Student: An exposed strand edge offers backbone groups that need hydrogen-bond partners, while the greasy side chains beside it need cover from water. How does a minibinder serve both? Our target is a 4'-phosphopantetheinyl transferase domain-containing protein from Nostocales.

Target: MVDTSLSTSLKVKDINIDHTPMPLQNTGLQKVQIRWLDSGKPILEGLEGKDINVSLSHDDYVCMCVAGYGLQGCDIVPVTRRTQQEWMALLSYDREPLMQQLLNIHDSLDQAGIRIWAAVEALRKATNALDIDLAITQTKENCVLFENVFSGDKLQVLTFPIQLTRGAERMVALVVQTN

Starting binder: MKIKILFQDLDWDNGEGDDKVVKEFVLDFEIDEDDTDEDILDKVIEFIEKIKNALEDEDSYPNEEYELIE

Predicted starting complex, target first:
Amino acid sequence: MVDTSLSTSLKVKDINIDHTPMPLQNTGLQKVQIRWLDSGKPILEGLEGKDINVSLSHDDYVCMCVAGYGLQGCDIVPVTRRTQQEWMALLSYDREPLMQQLLNIHDSLDQAGIRIWAAVEALRKATNALDIDLAITQTKENCVLFENVFSGDKLQVLTFPIQLTRGAERMVALVVQTN
Amino acid sequence: MKIKILFQDLDWDNGEGDDKVVKEFVLDFEIDEDDTDEDILDKVIEFIEKIKNALEDEDSYPNEEYELIE
């Protein structure tokens, strides 16, 4: 059950002054609108020339929107059941070693599969890159930090599961730019 | 890095558009320039607790319209 459009899953009160980061409000910005590029990527109108970006992810039961300075990418997706063969076909067989690393650490098969999927999607949203090669840099509890191997700048992706009030456990991925 | 994250919990049984939003909250997440990977994960674990608390907060139900100030 995943047949949703962006317009049906998102409240149109997107990023306004009441929901924007305090720095945005303190900049004196009064009109901020979201416009969608042909790629599906949202951008903020009214903030031209300022390096403030947004990323959006949604399904039938949840919508997540991030806003901030610099590259922004996010994903929130339900943990779904697939066989290992189905996961590898979806993720590319080249990522089988990464899958095995996650399985050896703590993840179930489906958590590992969706974690990689979400991390790749978040990085694609932030960078528009087609080829993303991830490496685990740190783990703690159910959280995994990835680094994009081919980035000249340090660009990482935080991944962690959450349980919302309804529906399946979800994996969250957030792009992190620390330097 | 400093971001704001909006979460919306949706229920299509309540209707469409704004009516489907049954819970909504905004949280801040911040990572310092000199944080190590371990520091980052410590902050994420704290952030997950903020998400859990916001999901349990009765005052996180959606409010009226939000408009940009002109």

Tutor: The binder's first strand pairs with the target's backbone from Tyr61 to Ala67, and its helix covers target Leu145, Leu158 and Phe160. All structures and binding outcomes here are computed, not measured.

Student: What do the binder mutations F7M, L10I and I31T do?

Tutor: Computed binding goes down, so the start remains the running best. On the first strand, Ile10 keeps the backbone hydrogen bonds but loses leucine's packing against target Tyr61 and Val62. On the second, Thr31 gives up most contact with target Val176 and Thr178. Those losses may outweigh Met7 reaching target Leu164.

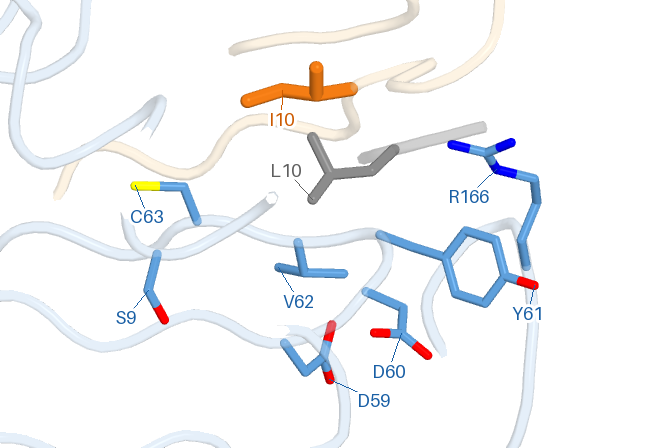
L10I near target Tyr61, Val62 and Arg166, with the old side chain gray, the new one orange and target residues blue. The close-ups each come from a single predicted structure, whose polar contacts are dashed; the text follows the consensus of the predictions, so the two can differ.

Student: And K4R, I5A, Q8L and V26I?

Tutor: This mutant ranks far lower. Binder Ile5 nestles among target Met64, Val66 and Leu174, and alanine probably leaves that hydrophobic patch underfilled. Leu8 also lacks glutamine's hydrogen bond to the backbone of target Lys11. Arg4 preserves its strand pairing, and position 26 stays off the interface.

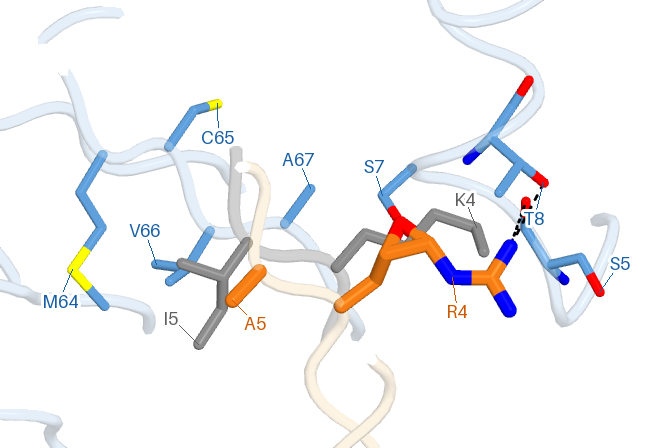
K4R and I5A beside the target strand from Met64 to Ala67.

Student: What about K20F, E64R and Y66M, in the loops?

Tutor: The ranking is about level, and the start stays. Positions 20 and 66 let go of target Ser9 and Lys13, suggesting those contacts matter little. Position 64 has no lasting partner either way.

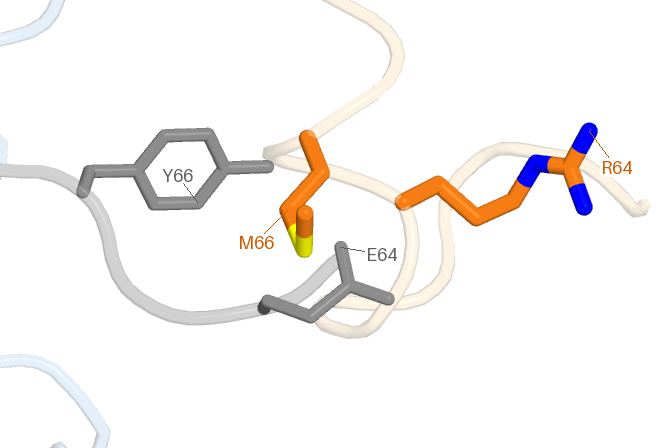
Y66M and E64R, with the old binder overlaid on the new pose.

Student: How do E33R, I45V and Y66F fare?

Tutor: The mutant is less likely to bind, by the model. In the helix, the shorter Val45 retains target Glu141 but loses Lys140. Phe66 leaves target Lys13, and Arg33 only grazes the target's end. Binder Lys4 also switches its backbone pairing from target Ala67 to Cys65, so a slipped strand may contribute.

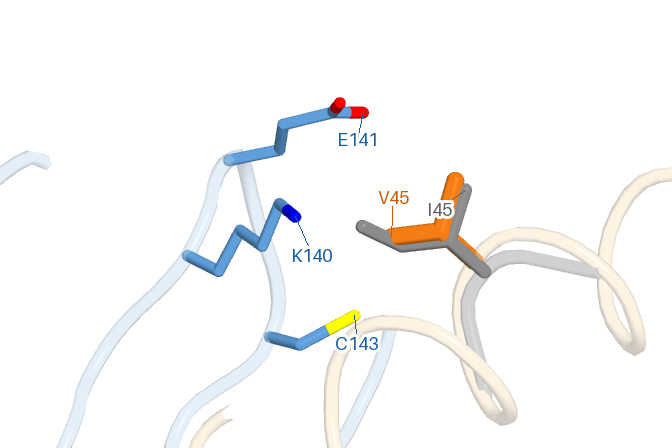
I45V near target Lys140, Glu141 and Cys143.

Student: Suppose the mutations are K20Y, L41I and E70D.

Tutor: That ranks lower. Ile41 keeps leucine's helix contacts and adds target Cys143, Tyr20 loses target Ser9, and position 70 remains free. These local changes explain little, though the strand slips again, with binder Lys2 replacing Lys4 opposite target Ala67.

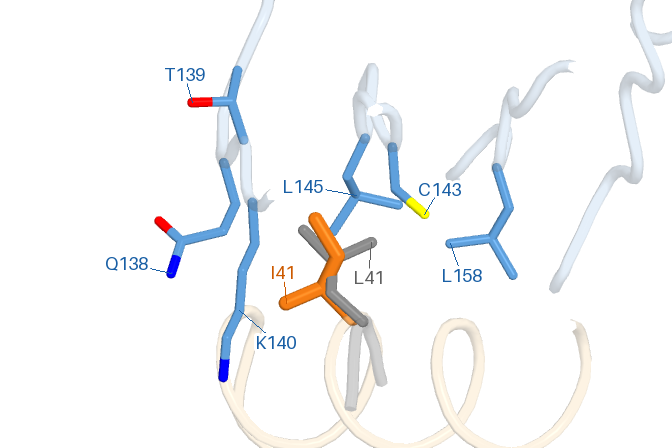
L41I against target Gln138, Thr139, Lys140 and Cys143.

Student: What happens with V44W, I48A, P62E and I69Q?

Tutor: Computed binding goes down sharply. Binder Val44 rests on target Leu158 and Phe160, whereas tryptophan leaves Phe160 and reaches Val176. Its bulk may unseat the helix, although Ala48 also offers Phe160 less surface. Loop positions 62 and 69 have no stable partners.

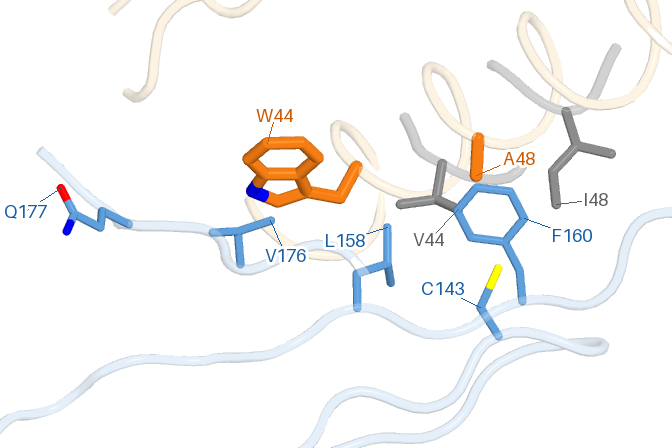
V44W and I48A near target Leu158, Phe160 and Val176.

Student: And L10R, E24Y and I45Y?

Tutor: By the model, this mutant is far less likely to bind. Arg10 loses leucine's packing and its backbone bonds to target Tyr61 and Arg166, plausibly because a long, charged side chain suits that nonpolar spot poorly. Tyr45 gains hydrogen bonds to the backbone of target Lys140 and Asn142 without rescuing the design, and Tyr24 holds nothing.

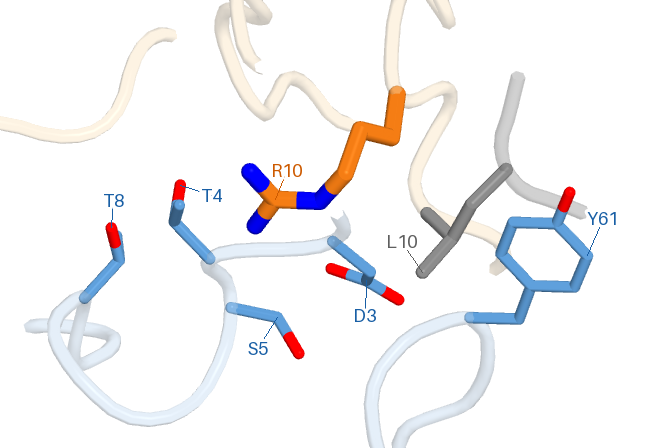
L10R near target Tyr61 and Thr8, with the old binder overlaid on the new pose.

Student: What of D9E, V22I, V44A and Y66F?

Tutor: Computed binding goes up, and all four mutations enter the running best. Glu9, a carbon longer than aspartate, keeps the hydrogen bond to target Thr165 and also reaches the backbone of Thr165 and Arg166. That may drive the gain, but it is not isolated. Ala44 still meets target Leu158 while losing Phe160, Ile22 brushes target Arg166, and Phe66 leaves target Lys13.

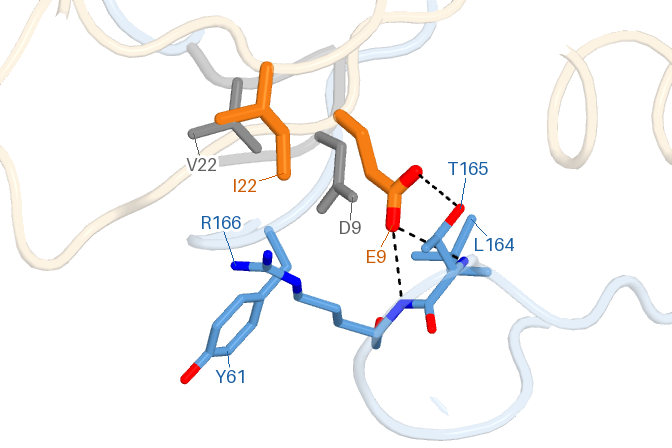
D9E and V22I near target Thr165 and Arg166.

Student: From that design, what do I3D, F7Y and I31A give?

Tutor: Computed binding is about unchanged, so they are not kept. Asp3 trades packing on target Ala67 for a hydrogen bond to Gln72. Tyr7 moves from target Met64 to Val62 and Leu164, while Ala31 loosens from target Val176. Gains and losses may cancel.

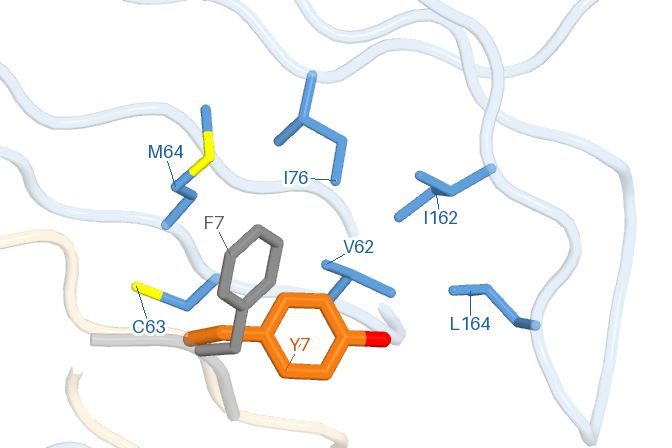
F7Y among target Val62, Met64 and Leu164.

Student: How about L10E, A44V and L55Q?

Tutor: The mutant ranks lower. Glu10 loses both the backbone pairing with target Tyr61 and the packing on Tyr61 and Val62, again suggesting that charge is unwelcome here. The drop comes despite Val44 regaining target Phe160 and Gln55 bonding to the backbone of target Gln163 and Thr165.

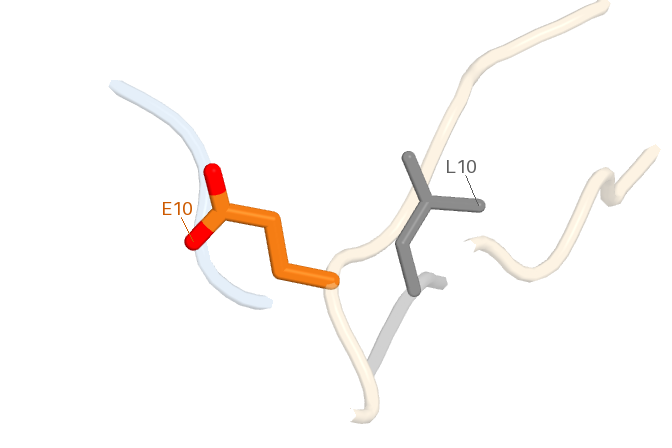
L10E, with the old binder superimposed on the new pose.

Student: And D37S, A44S and F47E, all in the helix?

Tutor: Computed binding goes down. Ser37 keeps a hydrogen bond to target Gln156 but loses aspartate's bond to Thr137 and its contact with Leu145. Glu47 abandons target Phe160, which an aromatic ring covers naturally. Ser44 still touches target Leu158, though with a polar group. Any of these could be responsible.

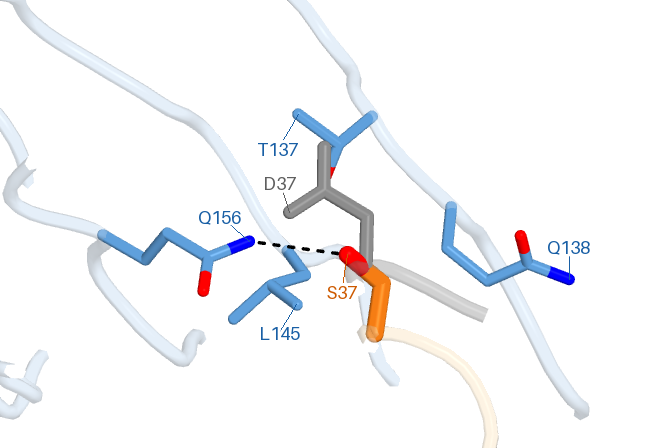
D37S near target Thr137, Gln138, Leu145 and Gln156.

Student: What comes of I5V, L68V and I69N?

Tutor: This mutant ranks higher and becomes the running best. Unlike alanine, Val5 still packs against target Met64 and Val66, and its branched shape suits a strand. Binder Ile3 takes over target Leu174, while binder Gln8 and Leu10 gain target Trp36. That resettling may explain the rise, though the loop mutations could contribute without contacting the target.

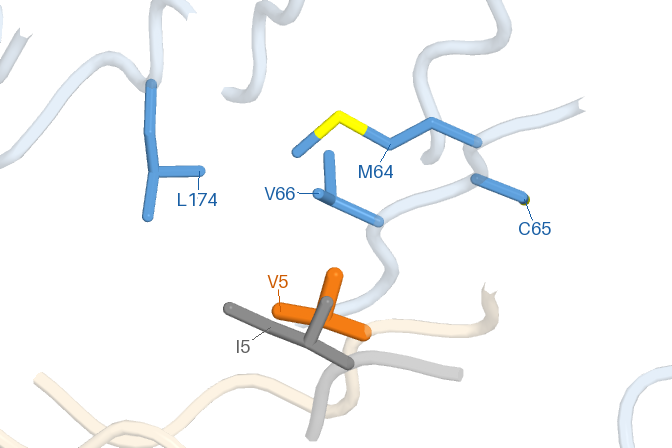
I5V beside target Met64, Val66 and Leu174.

Student: Building on that, what about D18K, I31V and E70L?

Tutor: It is about as likely to bind, by the model, so the running best stands. Val31 settles against target Val176 and Thr178 with no evident benefit, and neither Lys18 nor Leu70 finds a lasting partner.

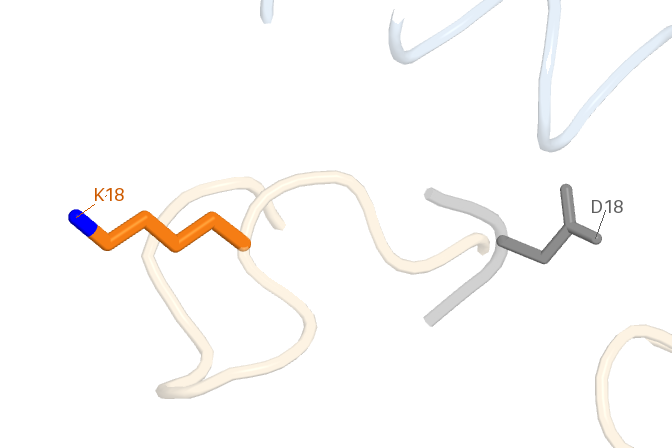
D18K, with the old binder overlaid on the new pose.

Student: And K2R, E24D, E38S and F66H?

Tutor: The ranking hardly moves, and none is kept. Binder positions 2 and 38 only skim the target before and after, while 24 and 66 stay unengaged, so there is probably little to gain or lose.

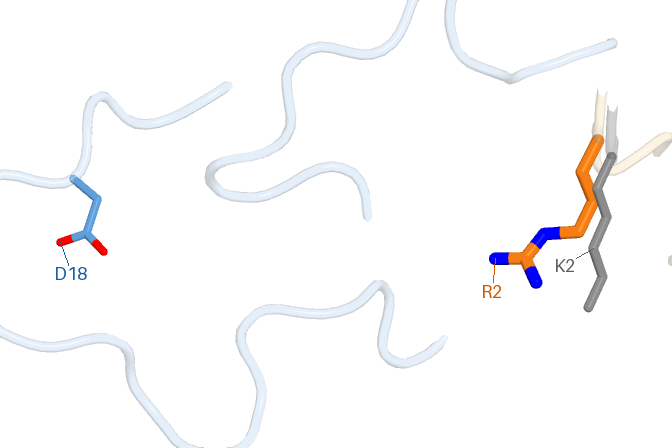
K2R near target Asp18.

Student: What do L6Y, E24W and I51L do?

Tutor: Computed binding holds about steady, leaving the running best in place. Tyr6 keeps its backbone bond and adds packing on target Val32, Ile34 and Cys65. Leu51 adds target Ile162, and Trp24 stays free. Losses elsewhere, including binder Ile3 and Phe29 leaving target Leu174, may offset the additions.

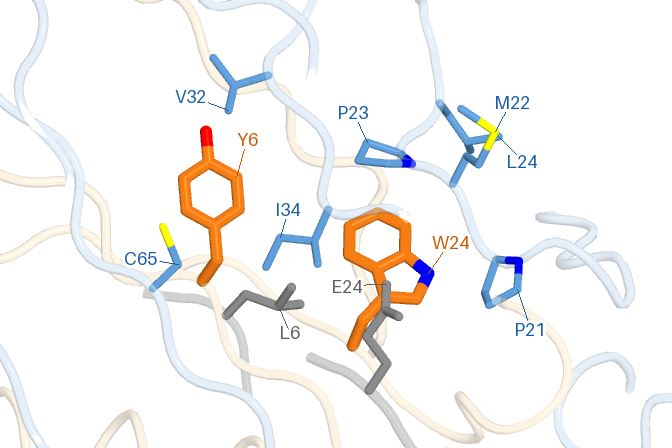
L6Y and E24W, with target Val32, Ile34 and Cys65.

Student: How do I3Q, D18Y and E67Y compare?

Tutor: They rank about the same and are not carried forward. Gln3 keeps target Leu174 and hydrogen-bonds to Gln72 and the Val175 backbone, so this position seems to accept polar groups that find partners. Tyr67 touches target Lys11 as glutamate does, Tyr18 is unengaged, and binder Gln8 and Leu10 lose target Trp36.

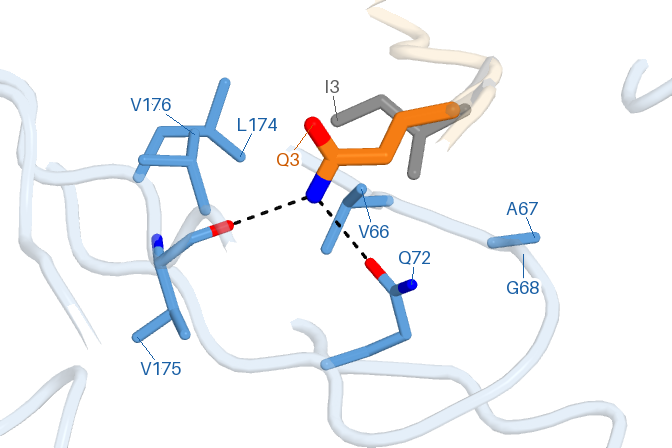
I3Q near target Gln72, Leu174 and Val175.

Student: And L6A, V26P and F66L?

Tutor: The mutant is less likely to bind, by the model. Direct contacts do not explain it: Ala6 keeps its backbone bond to target Cys65, and the other positions remain off the interface. Proline lacks a backbone NH and may distort the binder's second strand, which could account for lost contacts with target Ala67 and Trp36.

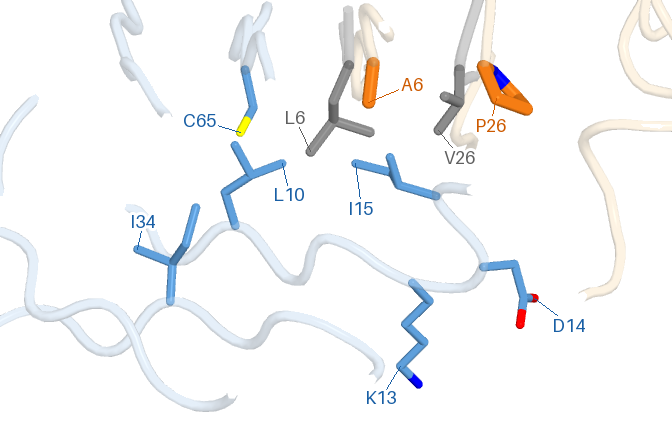
L6A and V26P, with target Ile15, Ile34 and Cys65.

Student: Which design is best overall?

Tutor: The one carrying I5V, D9E, V22I, V44A, Y66F, L68V and I69N. It ranks higher than the start, and its interface is predicted with confidence.

Its sequence: MKIKVLFQELDWDNGEGDDKVIKEFVLDFEIDEDDTDEDILDKAIEFIEKIKNALEDEDSYPNEEFEVNE

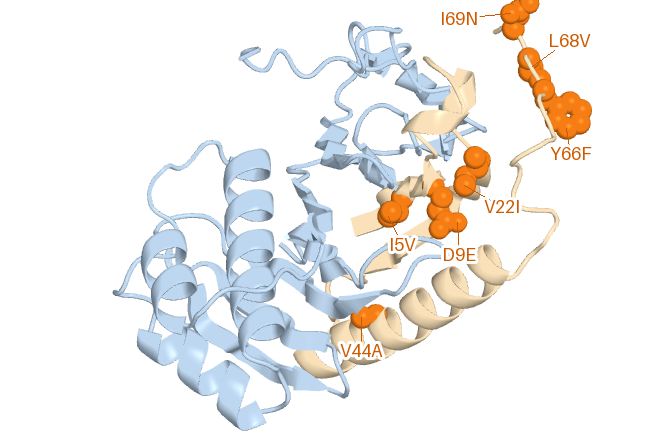
The final complex, with the target pale blue, the binder pale orange and side chains that differ from the start as orange spheres.

Student: So what does this target want from a binder?

Tutor: The mutations come in groups, so individual roles are inferences. The predictions favor a strand whose positions 4, 6, 8 and 10 pair with target Ala67, Cys65, Cys63 and Tyr61. Along it, they favor valine or isoleucine at 5 for target Met64 and Val66, glutamine at 8 for Trp36, glutamate at 9 for Thr165, and leucine at 10 for Tyr61 and Val62.

On the helix, they favor Asp37 bonding to target Thr137 and Gln156, Leu41 and Ile45 against target Lys140, a small nonpolar residue at 44 over target Leu158, and hydrophobic side chains at 47, 48 and 51 around target Phe160.

They argue against charge or even isoleucine at binder position 10, alanine at 5, tryptophan at 44, glutamate at 47 and proline in the second strand. Extra contacts elsewhere appear to matter less than keeping the strand in register and the hydrophobic patches covered.